User: The target is a putative autotransporter adhesin-like protein from Aquimarina.

Target sequence: MNSNTIFYLLFLVGLGAFAQQKTASELQPFEELKVFDKINVTLVQADQNRITISGPQKDEIAVVEKDGVLKLKMSLDNLWDEKDATKVTIFYTTVKTIDANEGASVLVKDSLVQESLKLSVQEGAKIKGKIVVKKLVSKSVTGGVIEVHGSSNSQDITIKAGGQYETQKLVSDSTHVSISAGGRASINAKLFVKATTTAGGTIKIYGSPRLIDSKKVFGGKIIEIN

Starting binder sequence: DHLTFEAFDKLFTDLIKAMQDFFDEHGVKDVELDLLIPFNDPDVAYLFELIDKNGDLDEDDFDDFLADFADEHPHFGYKFEDDGSVLLEFYKN

Structure prediction before any mutation:
């Protein structure tokens, strides 16, 4: 019973070892995160820059660090597409730009508290979470979605070609927002809004700001929500 | 050869400015554009419907304008619909 007894024990241990495994590494300092290829990222503010990757696609994610840019992309097309099964967590000390592309998603888990932040989404990508900053610059194009809450002193928002910006619970002092070639924005400002639509689009203004400067070119809707 | 978003953005911006100048020169008001979904069209990246709400737009004059613009921009085309609306098409290739 020699080989059978040892074989059964090794086999049982081997089955337990088939659980999803984690890859973890330290990261060089970075200022910009770029995420591609439907990769799902959770951002966690921490004292050290590091990344953990777990799940069945972990070896297919390329992590590229160059010139203060951290880039995540798939090495090959995902033949085994279980989007929720592969998890990427990035621990960061500070970040100035989050850029999600090609169906990627970025979740700010707790809150991002910084002086300034730039958000960019395109091609169905998404950024979600809580933001507490003084200056926020956001761009949402080609079906991208930004859904954030919290506060900022000022925000500058550009939406193009069907982008979406859902931030009615992000309280600002002032907001500049423009939509071109369709899209939707929900914004909240206490003092000032400058709102422009060009070739469609809908801007909903929350917060009863003291002053609204609005302009429409070839249609669009700019609506105060009280 | 492939239409990037940056190339589309520039092209669309140039078209909007040229149309504003054309409409101002011809006294046309209340023109609206709506972004449409180009369902299953392999050639079209962006599709818009232009609506002349007041009926002030001379179709022959606008056709001459759009033809001149399309001659200089291979990623752009247009089509007049039977209901009087105009499709503005931006090609992938």
């Amino acid at each position: 019973m020699n080989s059978n007894t040892i074989f059964y024990l090794l086999f049982l241990v081997g089955l337990g070892a088939f659980a999803q495994q984690k890859t973890a590494s330290e990261l060089q300092p970075f200022e910009e995160l770029k995420v591609f290829d439907k990769i799902n990222v959770t951002l966690v503010q921490a004292d050290q820059n590091r990344i953990t990757i777990s799940g069945p696609q972990k070896d297919e994610i390329a992590v590229v660090e160059k010139d203060g840019v951290l880039k995540l992309k798939m090495s090959l097309d995902n033949l085994w597409d279980e989007k929720d099964a592969t998890k990427v967590t990035i621990f960061y000390t500070t970040v100035k730009t989050i850029d999600a592309n090609e169906g990627a998603s970025v979740l700010v888990k707790d809150s991002l508290v910084q002086e300034s932040l730039k958000l960019s989404v395109q091609e169905g990508a998404k950024i979600k979470g809580k933001i507490v900053v003084k200056k926020l610059v956001s761009k949402s194009v080609t079906g991208g979605v930004i859904e954030v809450h919290g506060s900022s002193n000022s925000q500058d928002i550009t939406i193009k070609a069907g982008g979406q910006y859902e931030t009615q619970k992000l309280v600002s002092d002032s907001t500049h927002v423009s939509i071109s070639a369709g899209g939707r924005a929900s914004i909240n400002a206490k003092l000032f809004v400058k709102a422009t639509t060009t070739a469609g689009g809908t801007i909903k203004i929350y917060g009863s700001p003291r002053l609204i400067d609005s302009k429409k070119v070839f249609g669009g809707k700019i609506i105060e929500i009280n | 050869d492939h239409l990037t978003f940056e190339a589309f953005d520039k092209l669309f911006t140039d078209l909007i400015k040229a149309m504003q100048d054309f409409f101002d020169e011809h006294g046309v008001k209340d023109v609206e554009l709506d972004l449409l979904i180009p369902f299953n069209d392999p050639d079209v990246a962006y599709l818009f419907e232009l609506i002349d709400k007041n009926g002030d737009l001379d179709e022959d004059d606008f056709d001459d304008f759009l033809a001149d613009f399309a001659d200089e921009h291979p990623h752009f085309g247009y089509k007049f619909e039977d209901d009087g609306s105009v499709l503005l098409e931006f090609y992938k290739n």

The structures and binding effects discussed here, however plausible, are computed rather than measured.

Are Gln20→Leu and Phe48→Asn in the binder predicted to hurt or help binding?

Expert: They are predicted to hurt badly. Gln20, in the binder's first helix, lies against the target's Val217 and Phe218, while Phe48, in its second strand, covers the target's Ala181. The variant has no reliable docked position. Replacing an aromatic ring with a small polar amide may cost hydrophobic packing, but either mutation could be responsible. The starting design stays.

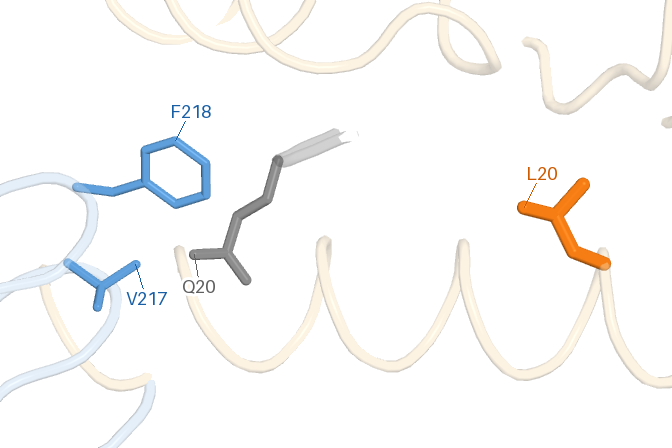
Gln20→Leu overlaid on the earlier pose beside the target's Val217 and Phe218, with the old side chain gray, the new one orange and target residues blue. These views use one predicted model apiece and draw its polar contacts as dashes; the text follows the consensus of the predictions, so the two can differ.

User: In the model, does Glu89→Lys tighten or loosen the complex?

Expert: It loosens the modelled complex greatly and is dropped. Glu89 sits in the binder's fourth strand with no lasting target contact, yet the lysine variant cannot be placed with confidence. The contacts don't explain this.

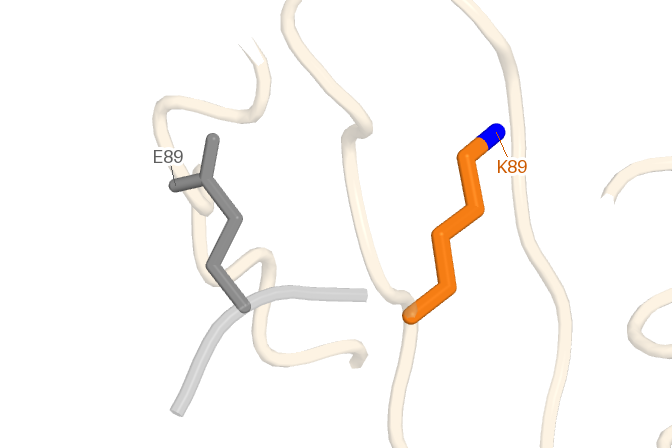
Glu89→Lys overlaid on the earlier pose, with no target residue close enough to draw.

User: Is the variant with Glu49→Lys and Asp56→Glu expected to bind worse?

Expert: No, it is expected to bind better, and it becomes the best design so far. Binder position 49 is in the second strand and 56 is in a loop, and neither holds a steady contact with the target before or after. The charge reversal at 49 might suit this acidic binder, but that is a guess, and neither mutation is tested alone.

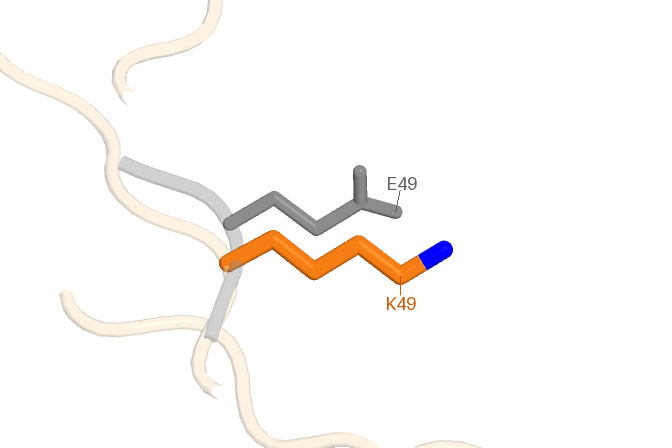
Glu49→Lys, with no target residue near enough to show.

User: Is a variant with Ile16→His and Leu35→Met expected to gain or lose affinity?

Expert: It is expected to lose a great deal, so neither mutation is kept. The binder's helical Ile16 rests on the target's Thr198 and Phe218, and Leu35, in its first strand, meets the target's Gly182. After the changes, no dependable binding arrangement emerges. Polar histidine may fit poorly against Phe218, though the methionine could also contribute.

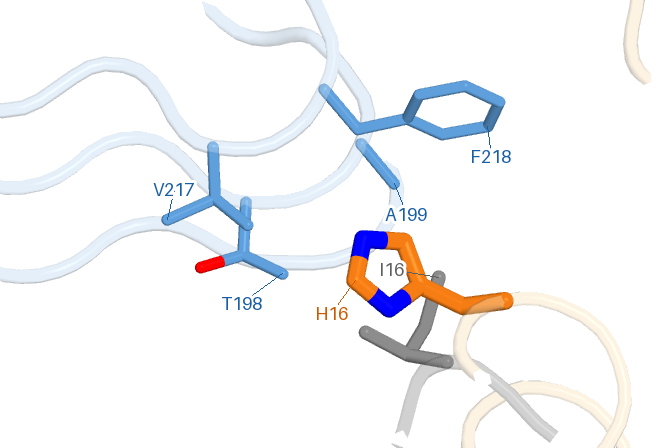
Ile16→His with the target's Thr198, Ala199, Val217 and Phe218.

User: Which is predicted to bind more tightly, the Asp9→Gln variant or the best design so far?

Expert: The best design so far, by a wide predicted margin. Asp9, on the binder's first helix, packs against the target's Lys160 and forms a salt bridge with it. Glutamine can hydrogen-bond but has no negative charge, and the variant's docking becomes uncertain. This suggests that the charge pair helps anchor the helix, so Asp9 stays.

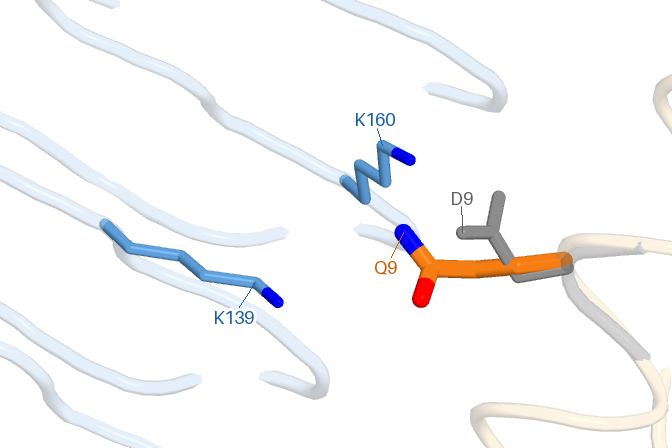
Asp9→Gln overlaid on the earlier pose, near the target's Lys139 and Lys160.

User: Do Met19→Leu and Glu81→Gln help or hurt predicted binding?

Expert: They help in the prediction, and both are carried forward. At binder position 19, in the first helix, leucine touches the target's Phe218 just as methionine does. Position 81, in the third strand, has no steady target contact either way. Leucine is less flexible and favors helices, which may suit packing on an aromatic ring, but the gain belongs to the pair.

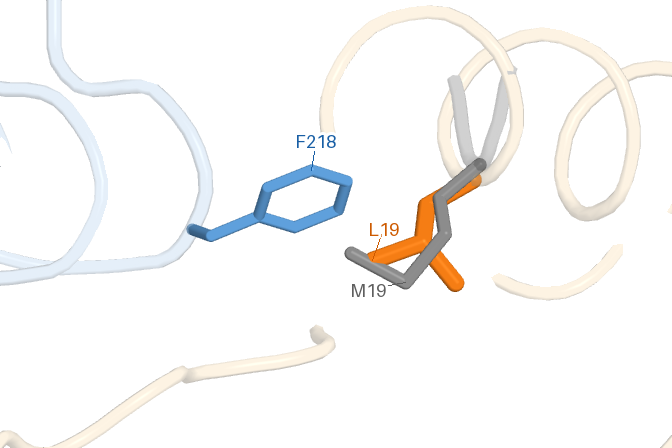
Met19→Leu beside the target's Phe218.

User: Does Ile16→Leu make the computed complex tighter or looser?

Expert: Neither; the computed binding is about the same, and Ile16 is retained. Leucine keeps the contact with the target's Phe218 and trades its Thr198 for Ala199, while the binder's Leu19 loses touch with Phe218. The two isomers seem to offer comparable hydrophobic packing, arranged differently.

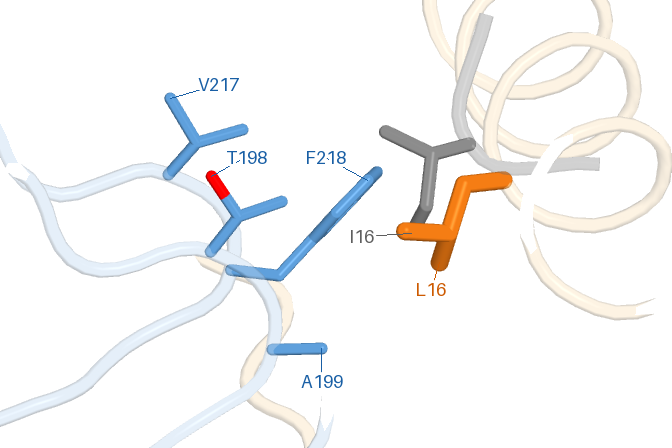
Ile16→Leu among the target's Thr198, Ala199, Val217 and Phe218.

User: Would Phe12→Leu with Leu35→Ile be predicted to bind worse?

Expert: Yes, predicted binding is worse, and both are set aside. The binder's helical Phe12 covers the target's Ala181 and Ala199, whereas leucine only grazes its Ala161. Binder residue 35 moves from the target's Gly182 to its Thr142 and Ala161.

The whole binder shifts, too. Its Phe5 leaves the target's Thr142 and Lys160 for Gln122 and Glu123, its Phe8 reaches Thr142, and its Asp9 stops packing on Lys160. A large ring may be needed to fill the space over the small alanines, although this pair cannot establish that.

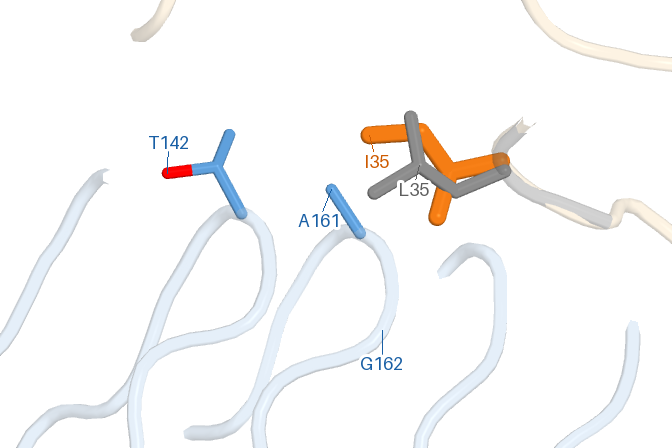
Leu35→Ile with the target's Thr142, Ala161 and Gly162, the old binder overlaid on the new pose.

User: Should we expect Phe12→Leu with Ile16→Leu to gain or lose affinity?

Expert: Expect a loss, so the best design so far stands. The binder's Leu12 again only brushes the target's Ala161, and residue 16 leaves the target's Thr198 and Phe218 for Ala181. The binder shifts much as before: its Phe5 and Asp9 stop packing on the target's Lys160, and Asp9 forms a salt bridge with the target's Lys139. Since Ile16→Leu alone is roughly neutral, losing the Phe12 ring is the probable cause.

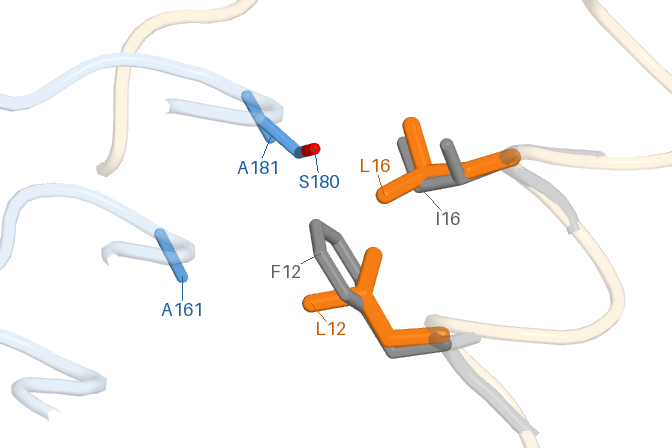
Ile16→Leu and Phe12→Leu with the target's Ala161, Ser180 and Ala181, the old binder overlaid on the new pose.

User: Compare Ile16→Val plus Leu19→Met with the best design so far. Which binds more tightly in the model?

Expert: The best design so far does in the model, and it stays. The binder's Val16 still meets the target's Thr198 and Phe218, its Met19 still meets Phe218, and its Gln20 picks up the target's Val217, so the contacts don't account for the decline. The smaller valine may pack less snugly, or restoring methionine may undo part of the earlier gain.

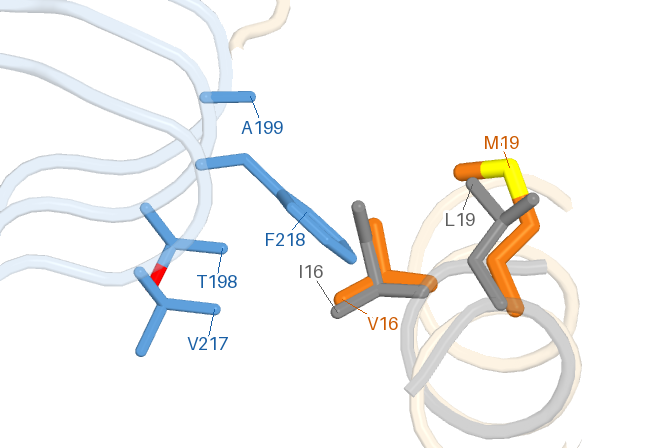
Ile16→Val and Leu19→Met with the target's Thr198, Ala199, Val217 and Phe218.

User: Would Asp24→Glu and Phe39→Glu hurt or help, according to the predictions?

Expert: Neither; predicted binding barely moves, and they are not adopted. Binder position 24, in the first helix, and position 39, in a loop, make no persistent target contact in either form. That may be why even swapping an aromatic ring for a charge passes with little effect.

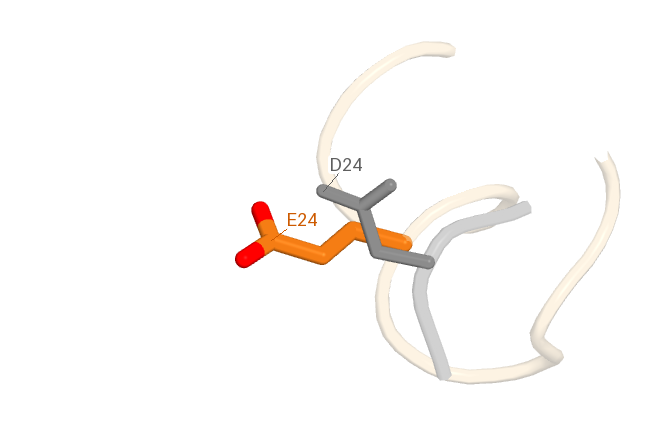
Asp24→Glu, with no target residue within drawing range.

User: Do Phe5→Glu and Val31→Trp tighten or loosen the modelled complex?

Expert: They loosen it severely in the model and are discarded. Phe5, early in the binder's first helix, nestles against the target's Val141, Thr142 and Lys160, and Val31, in its first strand, touches the target's Phe218. The variant finds no convincing position on the target. Glutamate gives up a broad nonpolar face, and tryptophan may be too bulky for valine's place, but their effects can't be separated.

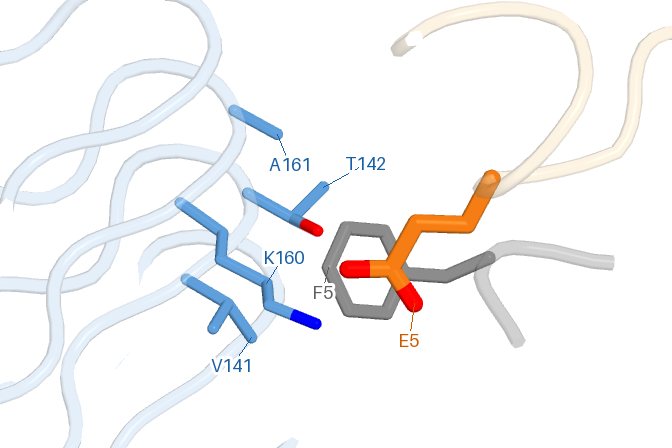
Phe5→Glu with the target's Val141, Thr142, Lys160 and Ala161.

User: Is the Phe5→Tyr variant predicted to be a worse binder?

Expert: Yes, it is predicted to be worse, so the binder keeps Phe5. Tyrosine reaches the same target residues, Val141, Thr142 and Lys160, so no lost contact explains it. The added hydroxyl may crowd the site, or be partly buried without a hydrogen-bonding partner.

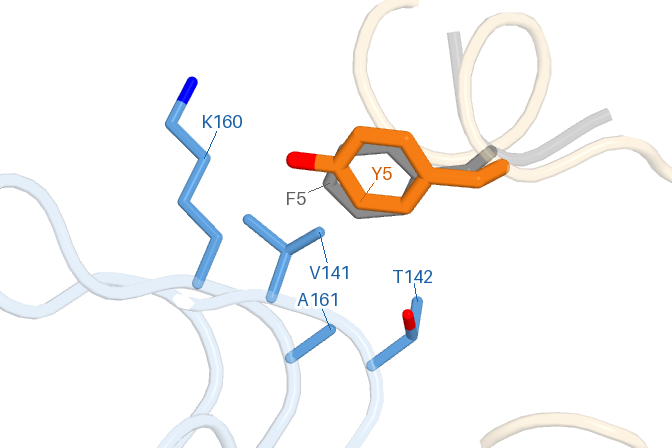
Phe5→Tyr beside the target's Val141, Thr142, Lys160 and Ala161.

User: Is Leu33→Met predicted to raise or lower affinity?

Expert: It is predicted to raise it, and this variant becomes the best design so far. Leu33, in the binder's first strand, packs against the target's Ala199 and Phe218, and its backbone hydrogen-bonds to that of Phe218. Methionine preserves all this and adds backbone hydrogen bonding to the target's Gly200. Its flexible, unbranched side chain may let the strand settle closer to the target's loops.

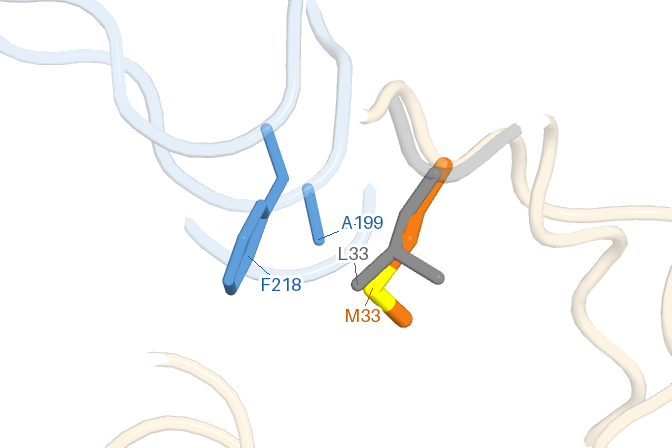
Leu33→Met against the target's Ala199 and Phe218.

User: Which has the stronger predicted binding, Phe5→Leu with Leu35→Glu or the best design so far?

Expert: The best design so far is predicted to be much stronger, and it stays. The binder's Leu5 keeps the target's Val141 but loses its Thr142 and Lys160. The binder's Leu35 now lies across the target's Ala161, Ala181 and Gly182, and glutamate retains only Gly182. Both mutations reduce packing, and those small uncharged residues offer no counter-charge to an acid, so both may contribute.

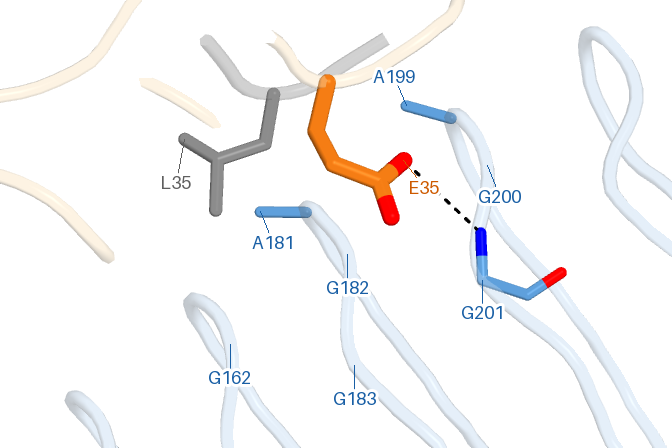
Leu35→Glu with the target's Gly162, Ala181, Gly182, Gly183, Ala199, Gly200 and Gly201.

User: Are Lys29→Glu and His73→Asn expected to help or hurt?

Expert: Neither; expected binding is much the same, and they are left out. Both positions lie in binder loops and have no steady hold on the target before or after, which fits the small effect.

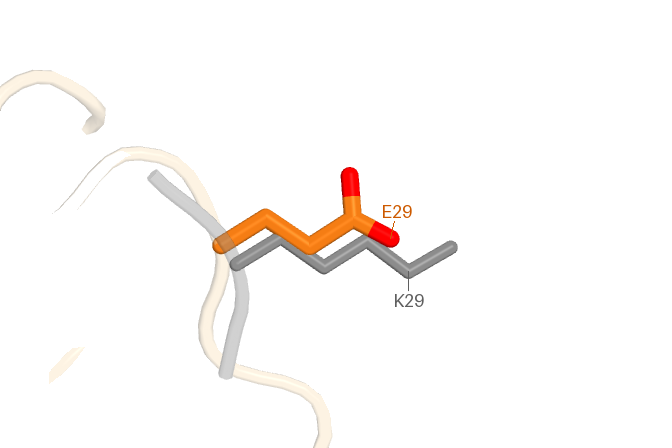
Lys29→Glu, with no target residue close enough to appear.

User: In the model, do Asn54→Lys and Glu89→Lys tighten or loosen the complex?

Expert: Neither; modelled binding is essentially unchanged, so they are not taken up. Binder position 54, in a loop, and position 89, in the fourth strand, form no lasting target contacts with either side chain. Glu89→Lys alone is very damaging in the starting design, so its effect apparently depends on the surrounding sequence, or that earlier prediction is fragile.

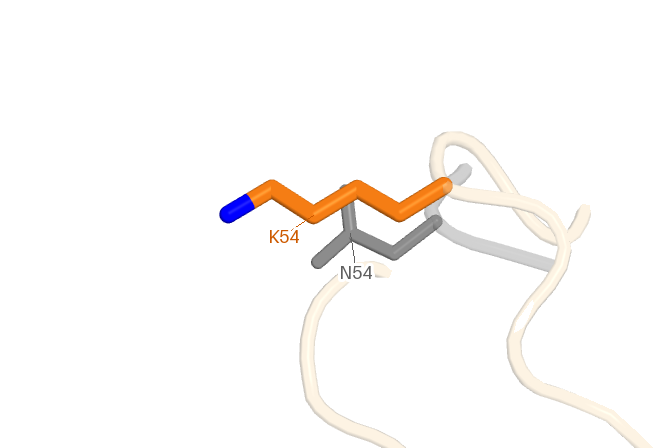
Asn54→Lys, with no target residue near enough to draw.

User: Which design is best overall?

Expert: The one carrying Met19→Leu, Leu33→Met, Glu49→Lys, Asp56→Glu and Glu81→Gln. It is predicted to bind far better than the starting design, and its interface is modelled with confidence.

Final binder sequence: DHLTFEAFDKLFTDLIKALQDFFDEHGVKDVEMDLLIPFNDPDVAYLFKLIDKNGELDEDDFDDFLADFADEHPHFGYKFQDDGSVLLEFYKN

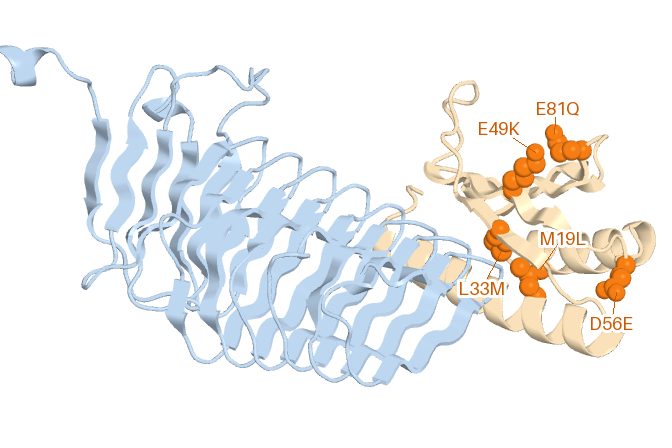
The whole final complex, with the target pale blue, the binder pale orange and the side chains that differ from the start as orange spheres.

User: What does this target want from a binder?

Expert: The predictions favor a mostly hydrophobic face, built from the binder's first helix and first two strands, with a charged anchor. On the helix, they favor Phe5 against the target's Val141, Thr142 and Lys160, acidic Asp9 paired with that lysine, and Phe12 over the target's Ala181 and Ala199.

The target's Phe218 gathers the binder's Ile16, Leu19, Gln20, Phe23, Val31 and Met33. Medium-sized aliphatic side chains seem to suit 16 and 19, with leucine about as good as isoleucine at 16. Methionine is favored at 33, where the backbone bonds to the target's Gly200 and Phe218. The binder's Leu35, Tyr46 and Phe48 cover the target's small loop residues around Ala161 and Ala181, though none is tested alone.

The predictions argue against removing the charge at binder position 9, adding a hydroxyl at 5 or shrinking the ring at 12. Less certainly, because the evidence comes from paired mutations, they disfavor smaller side chains at 5 and 16, polar or charged ones at 5, 16, 35 and 48, and extra bulk at 31. Mutations away from the interface are often neutral but can move predicted binding either way, so they need checking in the sequence that will carry them.